Side-chain requirements of a nanobody against a bacterial helix-turn-helix protein

Target, an HTH cro/C1-type domain-containing protein: MKDILTVITANREARGWTEYQLAERSGLPQSTISSWYRKNMIPTVPSLEKICHAFGITLSQLFAEGESPVSLTESQAELLDRWARLDEKQQAVIFQLLDIM

Starting nanobody (VHH): EVQLLESGGGLVQPGGSLRLSCAASGRISDFNFLAWFRQAPGKERELVSEISSEGETLYADSVKGRFTISRDNSKNTLYLQMNSLKPEDTAVYYCNARKNYPIGYVQYWGQGTLVTVSS

Residues are numbered sequentially along each chain, without an antibody scheme. The site on the target includes a helical stretch bearing R15, Q21, E24 and R25, with W17 in its connecting loop; the turn around F55 and G56; and a loop from P69 to T73 leading into a helix that carries E74, A77, L80 and D81. The nanobody's CDR2 faces the first region, CDR1 the second, and CDR3 reaches across all three.

All structures and changes in binding described here come from computation, not measurement. Each variant is built on and compared with the reference, the best design up to that point, which is initially the starting nanobody.

1. L58→V/Y101→L underperforms badly in silico. In the reference, L58 of CDR2 rests against the target's W17, Q21 and E24, while Y101 of CDR3 lies on its L72, A77, L80 and D81, hydrogen-bonding to D81 and the A77 backbone. Both replacements are smaller and may leave these surfaces poorly covered, but no reliable complex emerges to show which matters.

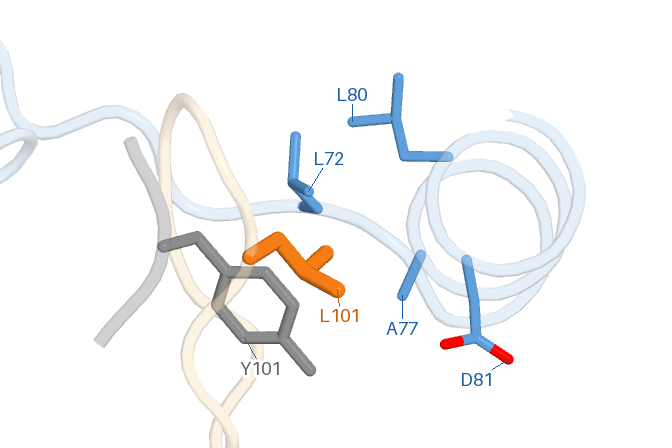
Y101→L beside the target's L72, A77, L80 and D81, with the old side chain gray, the new one orange and target residues blue. In every panel, a dashed line is a polar contact in that particular model; the description keeps to bonds found in a majority of the models.

2. With L58→T/Y59→R, predicted affinity falls steeply and the binding mode becomes uncertain. Threonine puts a short, polar side chain where leucine covered the target's W17, and arginine adds charge at a CDR2 position that only grazed its Q21. Shortening residue 58 is common to both variants so far, which makes it a suspect, though an unproven one.

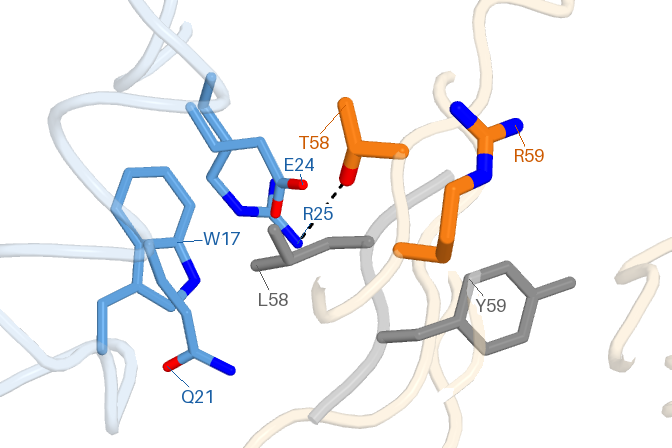
L58→T/Y59→R with the target's W17, Q21, E24 and R25.

3. N32→T/Y101→M is predicted to be harmless, and the reference is retained. Residue 32 of CDR1 only brushes the target's G56 in either form. Methionine gives up the tyrosine's hydrogen bonds but still covers the target's L72, A77 and L80. Nearby, the binder's P102 gains a backbone hydrogen bond to Q61 and V106 reaches L72, while I103 leaves L80. The polar contacts of Y101 therefore seem dispensable, at least with this rearrangement.

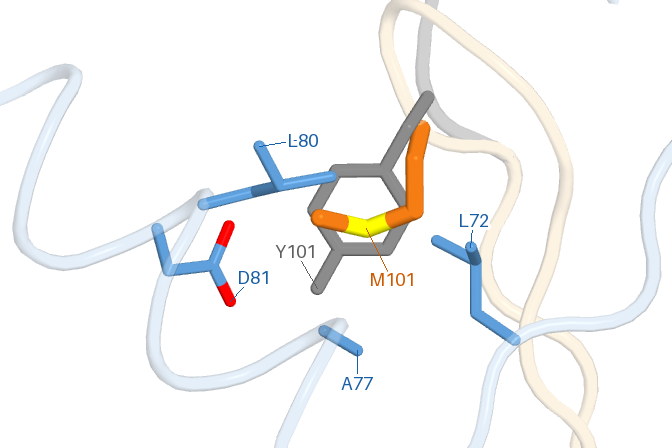
Y101→M with the target's L72, A77, L80 and D81.

4. The modelled interface deteriorates sharply with E56→S/V106→Y, which yields no dependable structure. E56 of CDR2 lay at the margin of the target's R25 and H53, whereas V106 of CDR3 sat against its A77. A tyrosine ring may be too bulky for the space valine occupied, although the paired changes cannot be separated here.

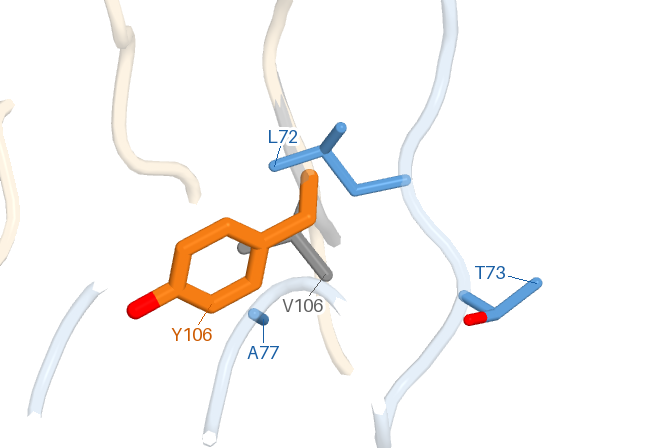
V106→Y with the target's L72, T73 and A77.

5. E50→V/Y101→F is predicted to be very harmful. E50 of CDR2 formed a salt bridge with the target's R25 and both touched and hydrogen-bonded to W17; valine can supply neither polar interaction. Phenylalanine removes only the hydroxyl of Y101, which variant 3 managed without. Losing E50 is thus the likelier cause, though no trustworthy model of the complex confirms it.

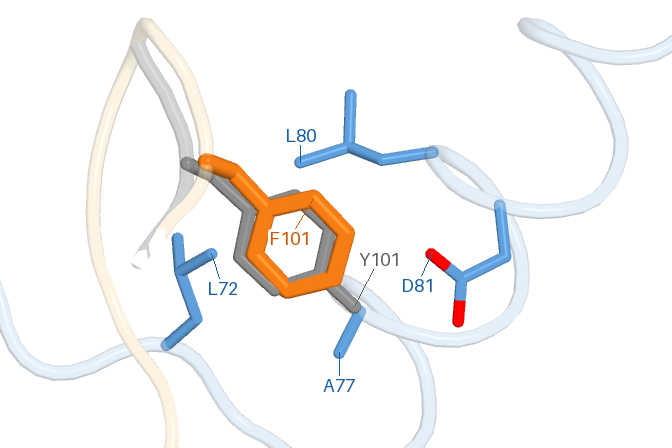
Y101→F, laid onto the reference pose, with the target's L72, A77, L80 and D81.

6. S52→D leaves predicted affinity essentially level and is not adopted. The CDR2 serine scarcely reached the target's R25, and aspartate forms a salt bridge with it. Meanwhile the binder's Y101 loses its hydrogen bond to the A77 backbone, which may offset the gain.

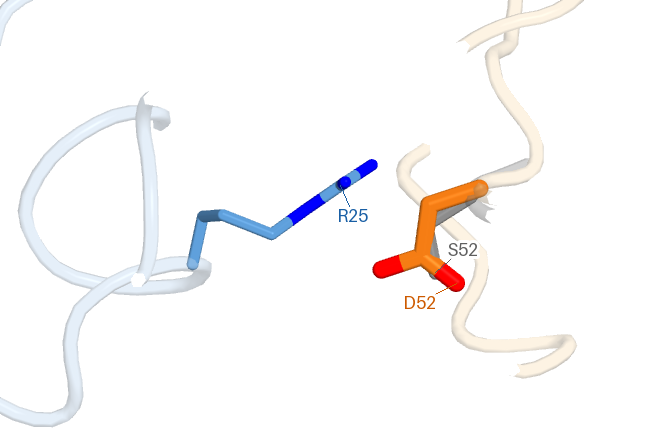
S52→D with the target's R25.

7. For N32→T/Y108→R, predicted affinity drops heavily and the nanobody has no well-defined placement. Since T32 was tolerated in variant 3, suspicion falls on the loss of Y108, at the end of CDR3, whose ring lay against the target's E74. Arginine might be expected to pair with that glutamate, but opposite charge apparently does not replace the ring's packing.

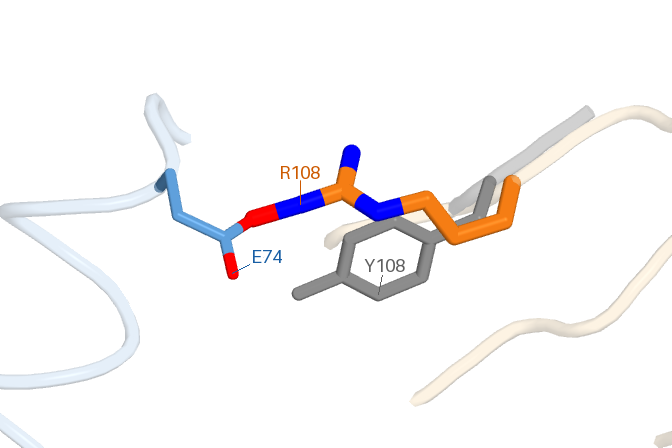
Y108→R with the target's E74.

8. F33→I alone makes the modelled interface far worse. In the reference this CDR1 phenylalanine covers the target's F55 and G56. The variant cannot be placed reliably, but isoleucine is also hydrophobic, so the position probably needs the reach or flat shape of the ring.

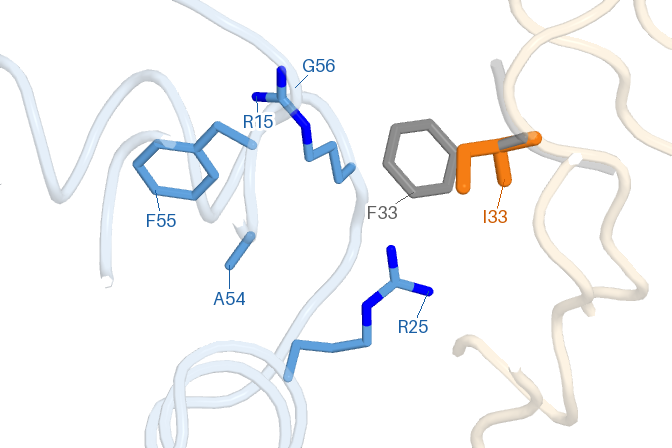
F33→I with the target's R15, R25, A54, F55 and G56.

9. F33→Y/Y108→Q underperforms by a wide margin in silico, with no credible binding mode. Tyrosine keeps the ring over the target's F55 and G56 but adds a hydroxyl that may not fit, and glutamine removes the ring beside its E74. Both positions have figured in earlier losses, and either change could be responsible.

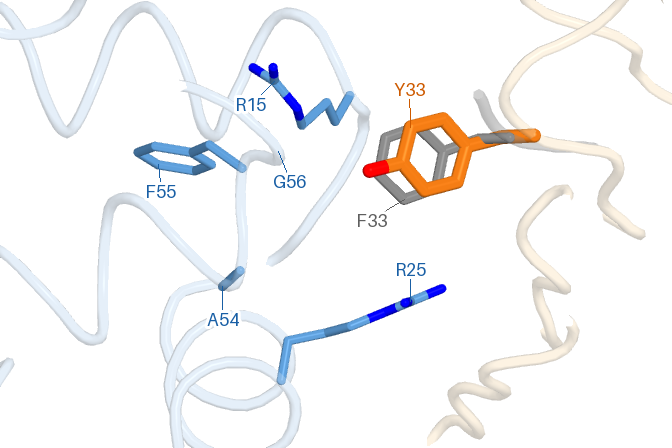
F33→Y with the target's R15, R25, A54, F55 and G56.

10. R98→M outperforms the reference in silico and replaces it. This CDR3 arginine lay against the target's R15, bringing positive charges together. Methionine preserves the contact with a long, neutral side chain. Relief of the repulsion plausibly lets the surroundings settle: the binder's N100 now hydrogen-bonds to R15, F33 reaches W17, and Y105 reaches A14.

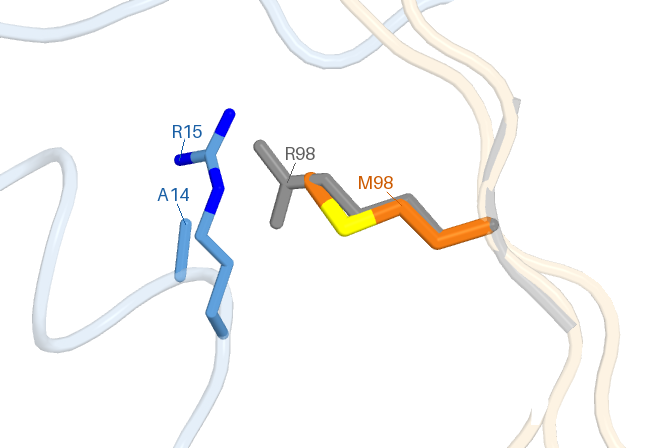
R98→M with the target's A14 and R15.

11. Predicted affinity falls sharply with N100→D, and no convincing complex remains. The CDR3 asparagine hydrogen-bonded to the target's R15 and to the backbone of F55 and G56. Aspartate has nearly the same shape and a charge complementary to R15, but its side chain cannot donate a hydrogen bond. The amide's ability to donate to backbone carbonyls is probably what this position needs.

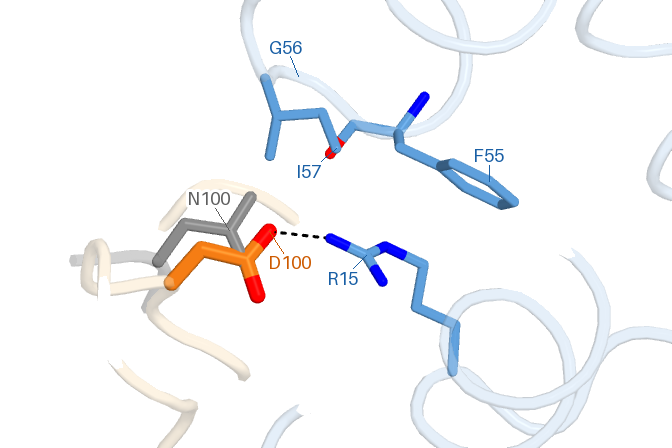
N100→D with the target's R15, F55, G56 and I57.

12. L58→F/Y105→N is predicted to be strongly harmful. Y105 of CDR3 spread over the target's A14, P69, V70 and S71, while its main chain paired with that of V70 and L72. Asparagine could keep those backbone bonds but would cover much less surface, and phenylalanine may crowd the target's W17 and Q21. Without a reliable structure, neither explanation can be preferred.

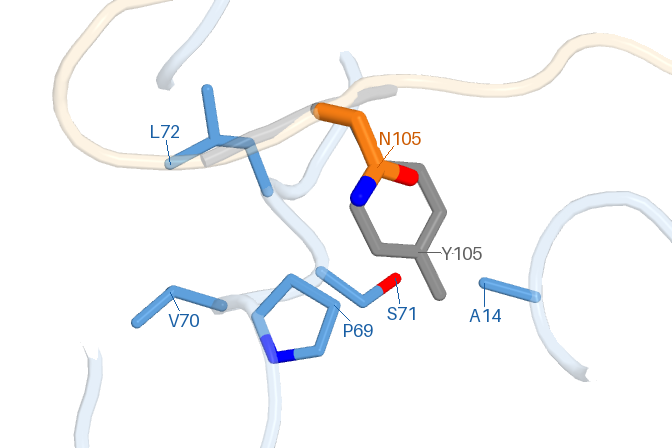
Y105→N, laid onto the reference pose, with the target's A14, P69, V70, S71 and L72.

13. With L58→Y the modelled interface deteriorates, though less drastically. Tyrosine hydrogen-bonds to the target's Q21 and E24 and lies against E24 and R25, but W17 loses its contacts with the binder's residues 33, 50 and 58. The binder's D61 gains a hydrogen bond to the target's Y20 while approaching the like-charged E24. The new polar bonds apparently do not repay uncovering the tryptophan.

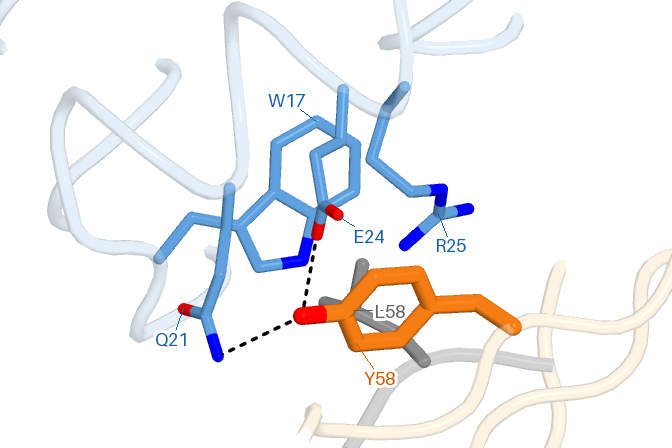
L58→Y with the target's W17, Q21, E24 and R25.

14. K99→Y/Y105→W brings a large fall in predicted affinity and leaves the complex unresolved. The first change removes the salt bridge between CDR3 and the target's D81. The second enlarges a ring already fitted against its P69 and V70 and might disturb the adjacent backbone pairing. Their separate costs are unknown.

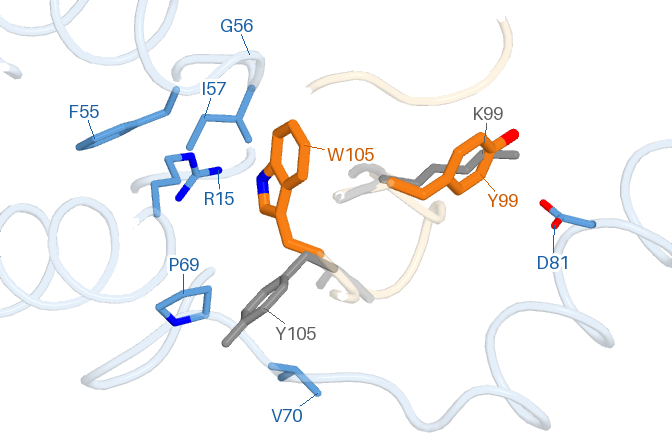
K99→Y/Y105→W, laid onto the reference pose, with the target's R15, F55, G56, I57, P69, V70 and D81.

15. E56→S/Q107→K is predicted to be helpful, and both changes join M98 in the reference. Where glutamate hardly met the target's R25, serine hydrogen-bonds to it through side chain and backbone. In CDR3, lysine keeps the glutamine's hydrogen bond to the target's A14 backbone. The new contacts belong to S56, but its contribution is not isolated. Its acceptance here does point to V106→Y as the problem in variant 4.

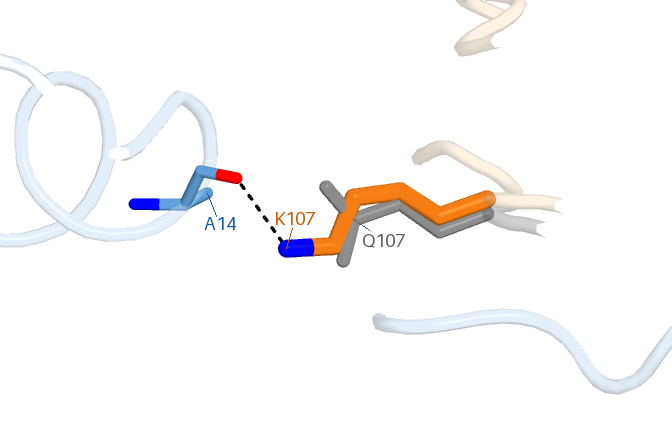
Q107→K with the target's A14.

16. S52→Q/N100→S underperforms severely in silico. Glutamine comes to rest against the target's R25, but the binder's S56 loses its backbone hydrogen bond to that arginine. Serine at 100 seems too short to maintain the asparagine's hydrogen bonds and only skims the target's R15 and F55. This agrees with variant 11, although the disturbance in CDR2 may also contribute.

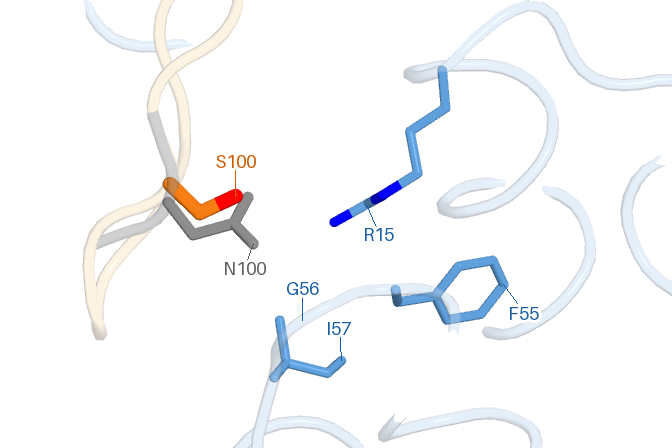
N100→S with the target's R15, F55, G56 and I57.

17. Predicted affinity rises with S52→D/P102→D, and both changes are kept. D52 lies along the target's R25 and forms a salt bridge with it, while D102 of CDR3 hydrogen-bonds to its Q61, which proline had hardly reached. S52→D alone was neutral in variant 6, so the gain may come from D102, from the intervening changes making D52 more useful, or from both.

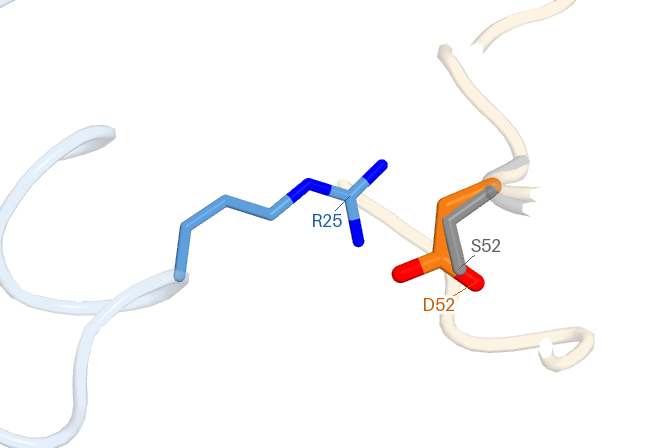
S52→D with the target's R25.

The best design overall is variant 17, which carries S52→D/E56→S/R98→M/P102→D/Q107→K. It far outperforms the starting nanobody in silico, and its interface is modelled with confidence.

Final sequence: EVQLLESGGGLVQPGGSLRLSCAASGRISDFNFLAWFRQAPGKERELVSEIDSEGSTLYADSVKGRFTISRDNSKNTLYLQMNSLKPEDTAVYYCNAMKNYDIGYVKYWGQGTLVTVSS

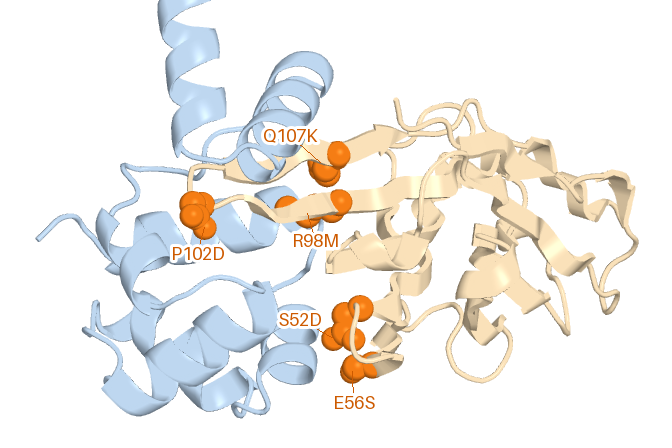
The final complex, with the target pale blue, the binder pale orange and the side chains that differ from the start as orange spheres.

Against this target, the predictions favor a neutral, hydrophobic side chain at binder position 98 beside R15, with the amide of N100 bridging that arginine and the F55–G56 backbone. Around the target's R25 they favor acidic and small polar groups, namely E50, D52 and S56, while F33 and E50 keep W17 covered. Leucine fares best of the residues tried at 58. Along CDR3, position 101 accepts tyrosine or methionine against the target's L72, A77 and L80. The favored design also places K99 by D81, D102 by Q61, Y105 on the P69–S71 loop, a compact V106 by A77, K107 by A14 and Y108 on E74, although the evidence for these comes from paired changes.

The predictions argue against a positive charge at 98, isoleucine in place of the F33 ring, loss of the N100 amide and, less certainly, bulk at 106. They also disfavor giving up close packing for an attractive charge or hydrogen bond, particularly when the exchange uncovers the target's W17.